Nanobody replacements against a Pirellulaceae tRNA-specific adenosine deaminase

The surface this nanobody covers on the Pirellulaceae tRNA-specific adenosine deaminase is formed by two helical stretches and the loop residues that follow them, including the enzyme's C-terminal tail. Every structure here is predicted, and every effect on binding is computed from those models rather than measured.

Target sequence: MNQRVTSGTLNRWMQSAIDECQRGITGGQSPFAAAIYDRDGNQLSLAHNIVRQTSKPSHHAEVMAIDMACSKLKRKTLPDDAWLVSTGEPCPMCAATAANAGIRNIAFGASRHVIVSAGFQTLGLGCEAFFQACNVSAKIVGDIEADQCGRLLMDNAKE

Starting nanobody: QVQLQESGGGLVQAGGSLRLSCAASGRNVSEAFNGWFRQAPGKEREFVATVNRNGSRIVYADFVKGRFTLSRDNAKNMVYLQMNSLKPEDTAVYYCGAYESRDSKTKKPGYMYWGQGTQVTVSS

Predicted starting complex, target first:
Amino acid sequence: MNQRVTSGTLNRWMQSAIDECQRGITGGQSPFAAAIYDRDGNQLSLAHNIVRQTSKPSHHAEVMAIDMACSKLKRKTLPDDAWLVSTGEPCPMCAATAANAGIRNIAFGASRHVIVSAGFQTLGLGCEAFFQACNVSAKIVGDIEADQCGRLLMDNAKE
Amino acid sequence: QVQLQESGGGLVQAGGSLRLSCAASGRNVSEAFNGWFRQAPGKEREFVATVNRNGSRIVYADFVKGRFTLSRDNAKNMVYLQMNSLKPEDTAVYYCGAYESRDSKTKKPGYMYWGQGTQVTVSS
């Protein structure tokens, strides 16, 4: 199958993550969500941040979505044409998890600057810079539904 | 109704300085996230700097940190961007933005306000 993922497709996939983010917020969790898609557009996983629920600092939405997708497929890696779609720019922990899982396509909504501006901690290294420092070639697309993703953070800011 | 009006743009030689001002009316600047954004011809609008509602967090884009300083004067209801060491690649229309967060208590939706923009042109 020779399919190019369009910006329209990324917008639809991000809207699904935005809805999950709102569900997480309603459940008292931090305003972050992520999903994994295969090259055919099937959603392999959809998750929100559960750090508060589990008291485990690694339980970011991206890590949960990656682990769920790998678990569903019964594989420790995903196909290299799979997509990680996250409402916020992945931090270095989440980017490393994606790289280890074989993910080479990442879309995100709100940049790390918006995340910090809303009062959420990040490690200060951007997702693209992380992959470059690791010499891992990846397609990284930011600002997908950035206005909506930014509003999720700003409406739930820590102040 | 909130209105934002930018001023202070103009033509300046590389290495020069400009101070952009954003006058807000209709709401106090301290009730919103305030920010500066810029857009060069043919490019997407990009983040420059923001400040949160209580002023405790000021965040800059990587390419402008150290050269630009965001400040806010709540008494005058003004937001500023001091731009030093300007480069030709800083040439853009600069926009002041304000985001009023969703208020779940009143069910008021979040709203983003934009000014009309002010042109900054940096000649080499």
């Amino acid at each position: 199958m020779n399919q190019r993922v369009t910006s329209g497709t990324l917008n639809r996939w991000m809207q699904s993550a935005i809805d999950e983010c709102q569900r997480g917020i309603t459940g008292g969790q931090s305003p972050f969500a992520a999903a994994i898609y295969d090259r055919d557009g099937n959603q392999l996983s959809l998750a929100h941040n559960i750090v508060r629920q589990t008291s485990k600092p690694s339980h970011h939405a991206e890590v949960m979505a990656i682990d769920m997708a790998c678990s569903k497929l019964k594989r420790k890696t995903l196909p290299d044409d799979a997509w990680l779609v996250s409402t916020g720019e992945p931090c270095p922990m989440c980017a490393a998890t994606a790289a280890n899982a074989g993910i080479r396509n990442i879309a995100f909504g709100a940049s790390r600057h918006v995340i910090v501006s809303a009062g959420f901690q990040t490690l200060g290294l951007g997702c693209e810079a992380f992959f470059q420092a690791c010499n891992v070639s990846a397609k990284i697309v930011g600002d997908i539904e950035a206005d909506q993703c930014g509003r999720l953070l700003m409406d739930n800011a820590k102040e | 109704q909130v209105q934002l009006q930018e001023s202070g743009g103009g033509l300046v030689q590389a290495g020069g300085s400009l101070r952009l001002s954003c006058a807000a009316s209709g709401r106090n600047v301290s009730e919103a996230f305030n920010g500066w954004f810029r857009q060069a011809p043919g490019k997407e609008r990009e983040f420059v700097a923001t400040v949160n509602r209580n002023g405790s967090r000021i965040v800059y884009a990587d390419f402008v940190k150290g050269r630009f300083t965001l400040s806010r004067d709540n008494a005058k209801n003004m937001v500023y961007l001091q731009m030093n060491s300007l480069k030709p690649e800083d040439t853009a229309v600069y926009y002041c933005g304000a985001y009023e967060s969703r208020d779940s208590k009143t069910k008021k939706p979040g709203y983003m306000y934009w000014g009309q923009g002010t042109q900054v042109t940096v000649s080499s």

Numbering runs sequentially along each chain, with no antibody scheme. At the outset, the binder's CDR2 and neighbouring framework lie against the target from Arg112 to Gly119. Binder Phe33 and CDR3 meet the stretch from target Arg151 to Ala157, while CDR2 arginines reach target Lys158 and Glu159.

1. In this model, Ala32 to Tyr in CDR1 appears to leave the nanobody better at binding the target. Neither side chain makes a lasting target contact, and binder Arg53 and Tyr99 actually lose their packing against target Glu159 and Asp155, respectively. The contacts do not explain the gain, but this form becomes the current lead.

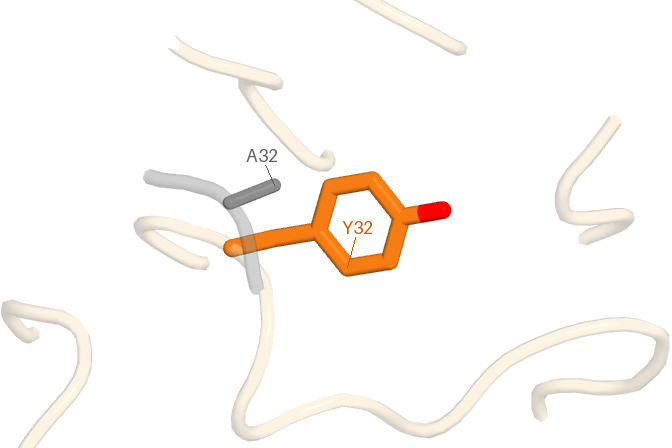
Ala32 to Tyr, with the old side chain gray and the new one orange; target residues, blue in close-ups, are too distant to be drawn here. Throughout, dashed lines are the polar contacts of just the one model drawn; a bond that most other predictions lack is treated as absent in the text.

2. If Val59 to Ile in CDR2 and Ser101 to Arg in CDR3 were made together, predicted binding would be severely compromised. Val59 rests against target His113, Val116 and Ser117, whereas Ile only grazes Val116 and Gly119. Arg101 gains hydrogen bonds to the target backbone at Met154 and Ala157, yet binder Thr50 and Arg57 lose theirs to target Ser117. The loosened CDR2 contacts may outweigh the new ones, though neither replacement can be blamed alone.

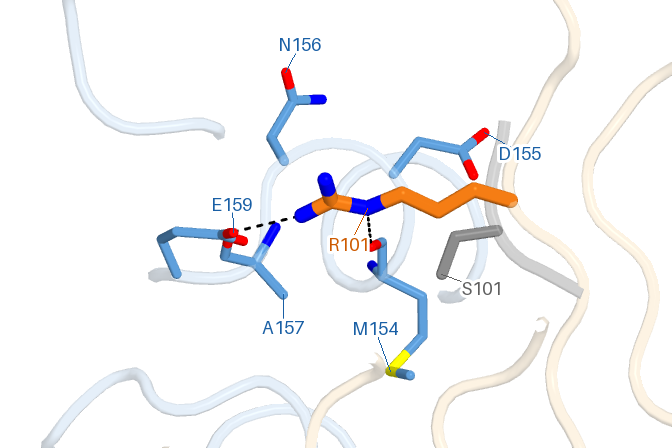
Ser101 to Arg, with target Met154, Asp155, Asn156, Ala157 and Glu159.

3. The form combining Phe33 to Trp in CDR1 with Tyr99 to Asn in CDR3 is predicted to perform far worse than the current lead. Both original rings lie against target Met154, and Tyr99 also meets target Arg151 and hydrogen-bonds to Asp155. The variant cannot be placed reliably, so enlarging one ring, removing the other, or both could be responsible.

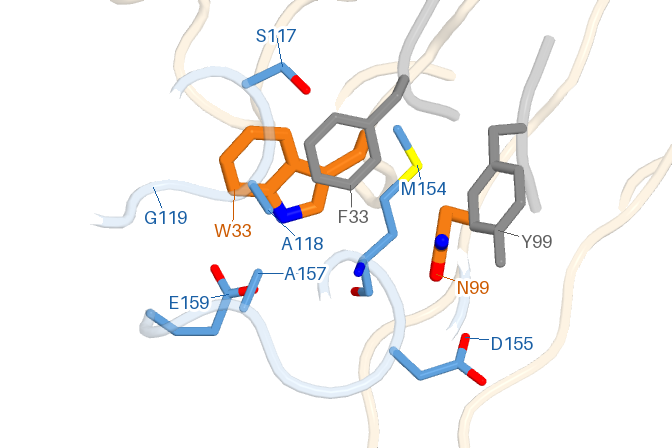
Phe33 to Trp and Tyr99 to Asn, with target residues including Ser117, Met154, Asp155 and Ala157.

4. Arg53 to Ser in CDR2 appears to leave the modelled nanobody far worse at binding. Arg53 forms a salt bridge with target Glu159, and serine has neither its charge nor its reach. No trustworthy arrangement of the complex emerges, which suggests that this charge pair helps to position the binder.

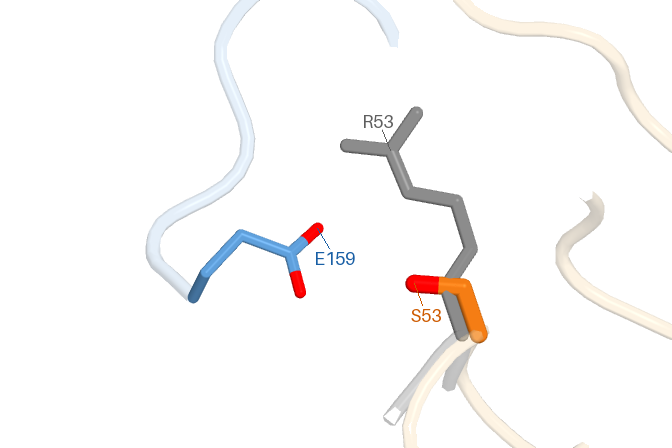
Arg53 to Ser, beside target Glu159.

5. With Asn52 to Gln in CDR2, binding is expected to be badly compromised. Asn52 only brushes target Glu159, yet the variant has no dependable placement. Gln keeps the amide and adds a methylene, so length may matter to the loop's shape, but the slight original contact cannot explain so large a loss.

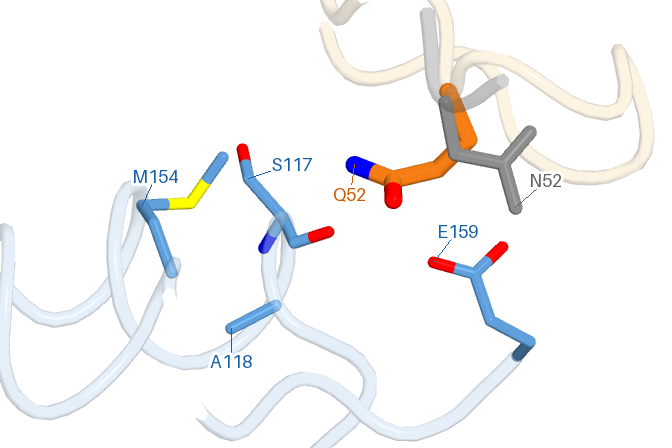
Asn52 to Gln, laid onto the earlier design's pose, with target Ser117, Ala118, Met154 and Glu159.

6. Against the target, the Val59 to Thr form is predicted to perform worse than the current lead. Thr stays against target Val116 but gives up valine's packing with His113 and Ser117. The side chains are nearly the same shape, so the likely cost is a hydroxyl where this patch prefers a methyl.

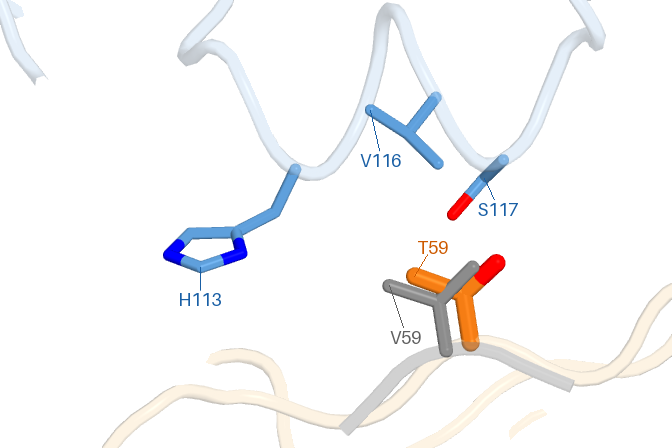
Val59 to Thr, with target His113, Val116 and Ser117.

7. In this model, Phe33 to His appears to make binding far worse. Phe33 lies against the nonpolar side chain of target Met154, while the His variant finds no reliable position on the target. A polar imidazole may be a poor partner for methionine here, although there are no new contacts to check that against.

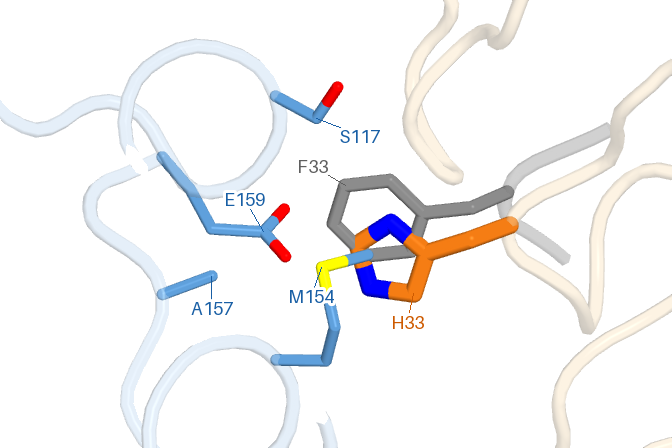
Phe33 to His, with target Ser117, Met154, Ala157 and Glu159.

8. If Ser101 to Thr and Tyr111 to Phe were both made in CDR3, predicted binding would be improved. Thr101 skims target Met154 and Asp155 just as Ser did, and neither ring at binder position 111 holds a target contact. An effect on the loop's own conformation is possible, but the credit cannot be divided. Both replacements join Tyr32 in the current lead.

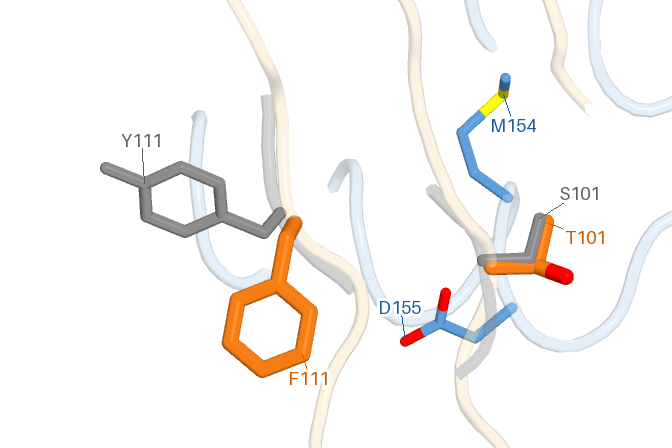
Ser101 to Thr and Tyr111 to Phe, with target Met154 and Asp155.

9. The form with Phe33 to Tyr and, in CDR3, Arg102 to Pro is computed to perform far worse than the current lead. Tyr33 keeps target Met154 but trades Ala157 for packing and a hydrogen bond with Glu159. Pro102 still lies against target Asp155, but the backbone hydrogen bonds to that aspartate from binder position 102 and Gly110 disappear. Proline has no amide hydrogen to donate, making it a plausible cause, though this step does not isolate it.

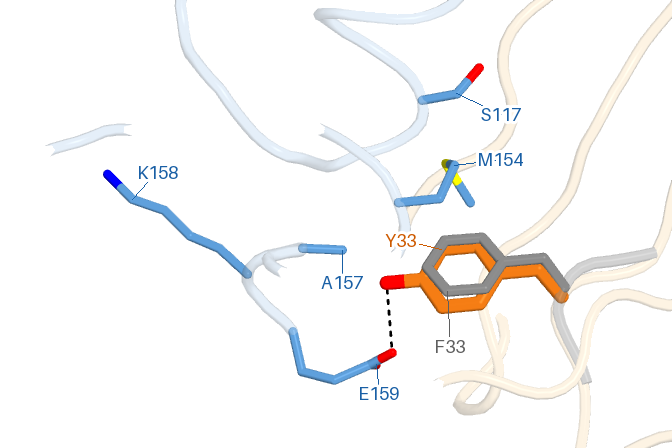
Phe33 to Tyr, with target Ser117, Met154, Ala157, Lys158 and Glu159.

10. Arg53 to Lys together with Thr101 to Trp appears to leave the modelled nanobody far worse at binding. In the current lead, Arg53 packs and pairs its charge with target Glu159, while Thr101 lightly meets target Met154 and Asp155. The variant gives no credible complex. Lys retains the charge without the broad guanidinium group, and Trp adds considerable bulk; either might be the trouble.

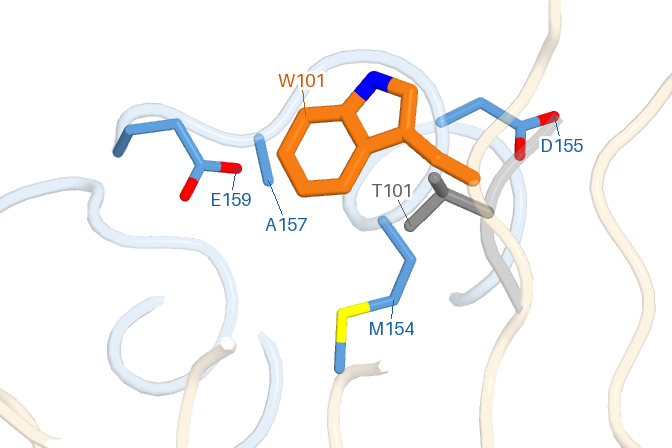
Thr101 to Trp, with target Met154, Asp155, Ala157 and Glu159.

11. With Met112 to Trp in the binder's CDR3, binding is expected to improve. The methionine has no persistent target contact, whereas the larger indole just reaches target Met154. It may extend the nonpolar cover around that residue, although so light a touch is only a partial explanation. Trp112 is carried forward in the current lead.

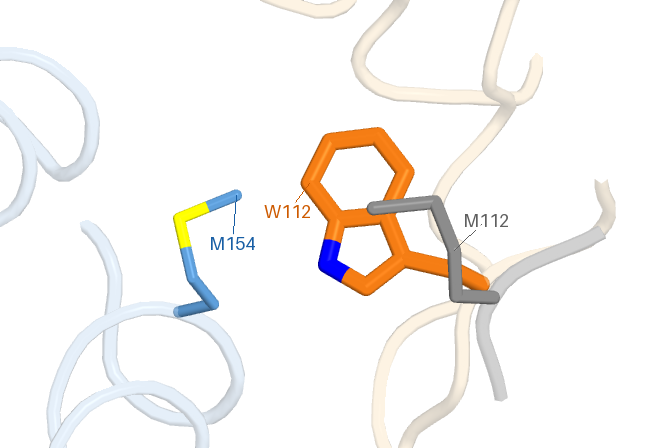
Binder Met112 to Trp, beside target Met154.

12. Against the target, the Val59 to Met form is predicted to perform far worse than the current lead. Met retains packing with target Val116 but loses it with His113 and Ser117. Taken with the Thr and Ile variants, this suggests that the site favors valine's compact shape as well as its nonpolar character.

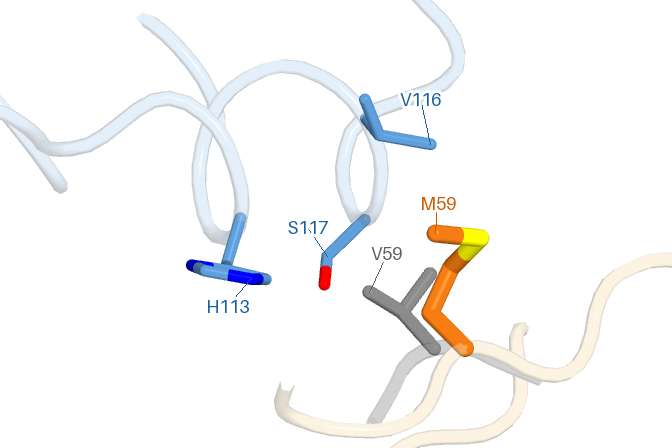
Val59 to Met, with target His113, Val116 and Ser117.

13. In this model, Phe33 to Thr with Arg102 to Lys appears to leave binding no better or worse. Thr33 holds on to target Met154 while losing Ala157, and Lys102 reproduces arginine's packing and backbone hydrogen bond with target Asp155. In this setting, then, an aromatic ring at binder position 33 seems dispensable. Neither replacement is kept.

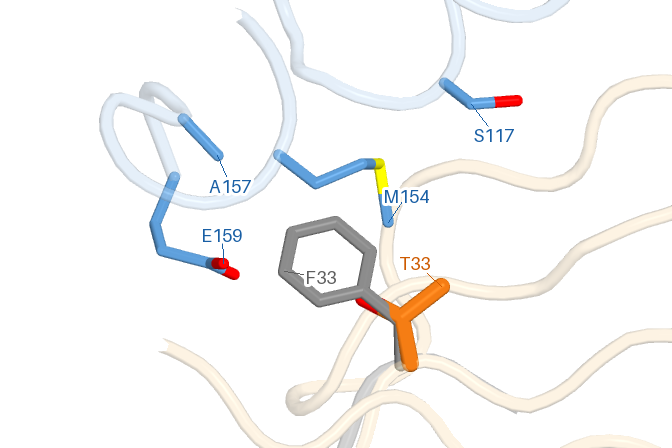
Phe33 to Thr, with target Ser117, Met154, Ala157 and Glu159.

14. If Arg102 to Lys were made alone, predicted binding would be essentially untouched. The packing and backbone hydrogen bond with target Asp155 again survive, as makes sense for another long side chain on an ordinary backbone. This also implies that Thr33 was roughly neutral in the previous step. The current lead keeps Arg102.

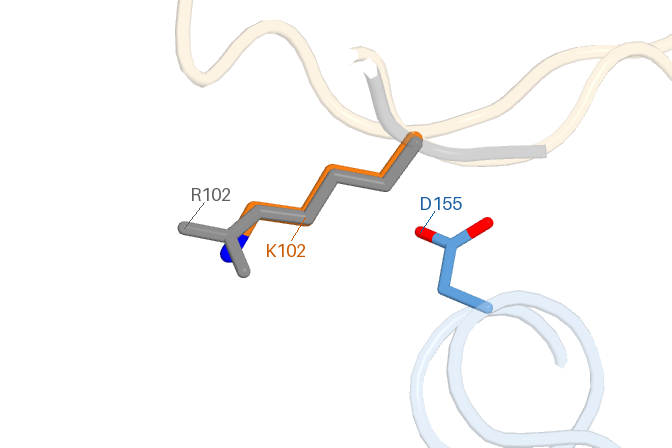
Arg102 to Lys, beside target Asp155.

15. The form with Asn54 to Ser in CDR2 is computed to perform on a par with the current lead. A glancing contact with target Glu159 disappears, as does the packing of binder Val59 against target Ser117. Neither seems decisive here, and the replacement is not carried forward.

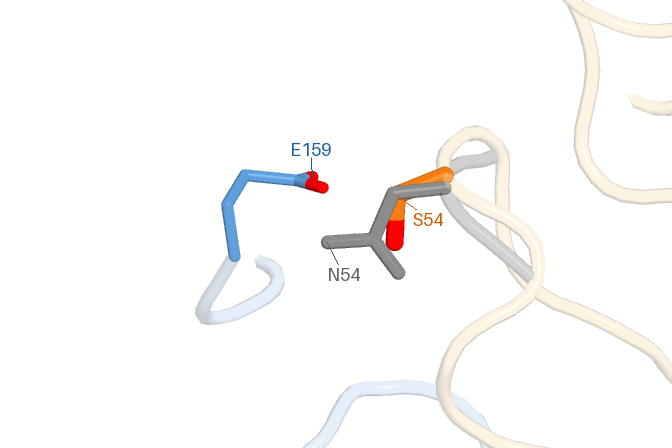
Asn54 to Ser, with target Glu159.

16. Tyr99 to Ile appears to leave the modelled nanobody far worse at binding. Tyr99 spans target Arg151, Met154 and Asp155 and hydrogen-bonds to the aspartate, whereas Ile reaches only Met154. Contacts shift elsewhere too: binder Arg102 now bonds to the backbone of target Asp155 and no longer packs against that residue, while binder Arg57 leaves target Gly119. This helix probably favors a broad ring with a polar tip, which isoleucine cannot supply.

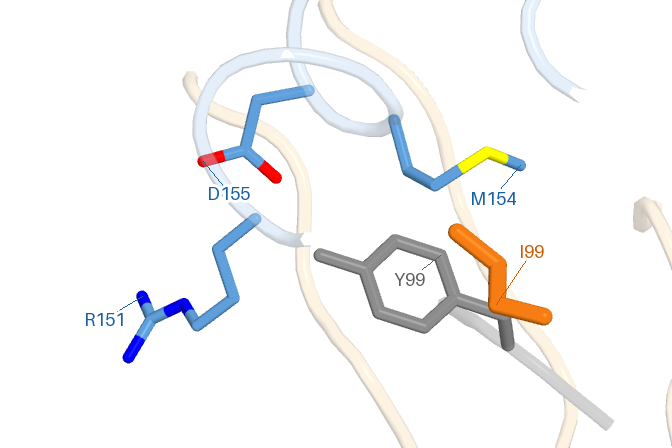
Tyr99 to Ile, with target Arg151, Met154 and Asp155.

The best design overall carries Ala32 to Tyr, Ser101 to Thr, Tyr111 to Phe and Met112 to Trp, and is predicted to bind far better than the starting nanobody, with a confidently modelled interface.

Final sequence: QVQLQESGGGLVQAGGSLRLSCAASGRNVSEYFNGWFRQAPGKEREFVATVNRNGSRIVYADFVKGRFTLSRDNAKNMVYLQMNSLKPEDTAVYYCGAYETRDSKTKKPGFWYWGQGTQVTVSS

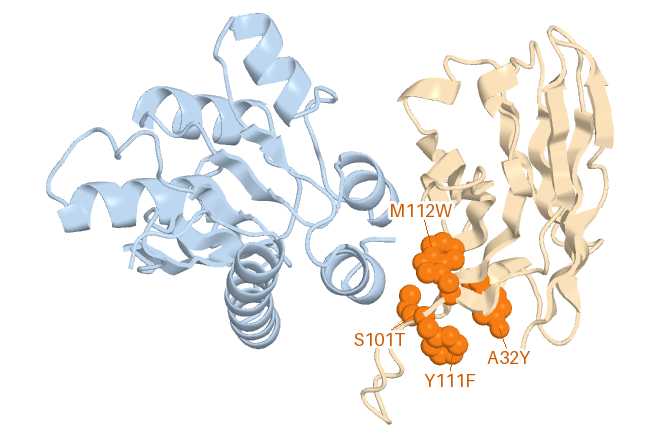
The whole final complex, with the target pale blue, the binder pale orange and the side chains that differ from the start as orange spheres.

The predictions favor a binder that keeps its hold on both helical stretches. On one side, that means compact, nonpolar Val59 against target His113, Val116 and Ser117. Around it, binder Phe47 meets target His113, binder Thr50 and Arg57 hydrogen-bond to target Ser117, and binder Asp62 pairs with target Arg112, though none of these is tested by replacement. On the other side, the models favor binder Tyr99 across target Arg151, Met154 and Asp155, with the binder backbone at 102 and 110 available to bond to that aspartate; Arg or Lys serves at 102. Target Met154 accepts Phe or Thr at binder position 33, and target Glu159 is best met by binder Arg53, with Asn52 retained beside it.

The models argue against Thr or Met at binder position 59, His at 33, Gln at 52, Ser at 53 and Ile at 99. Pro at 102 and bulky residues at 101 are suspect too, although they appear only in paired replacements. The predicted gains come from positions that touch the target lightly or not at all, with the main contact residues left in place.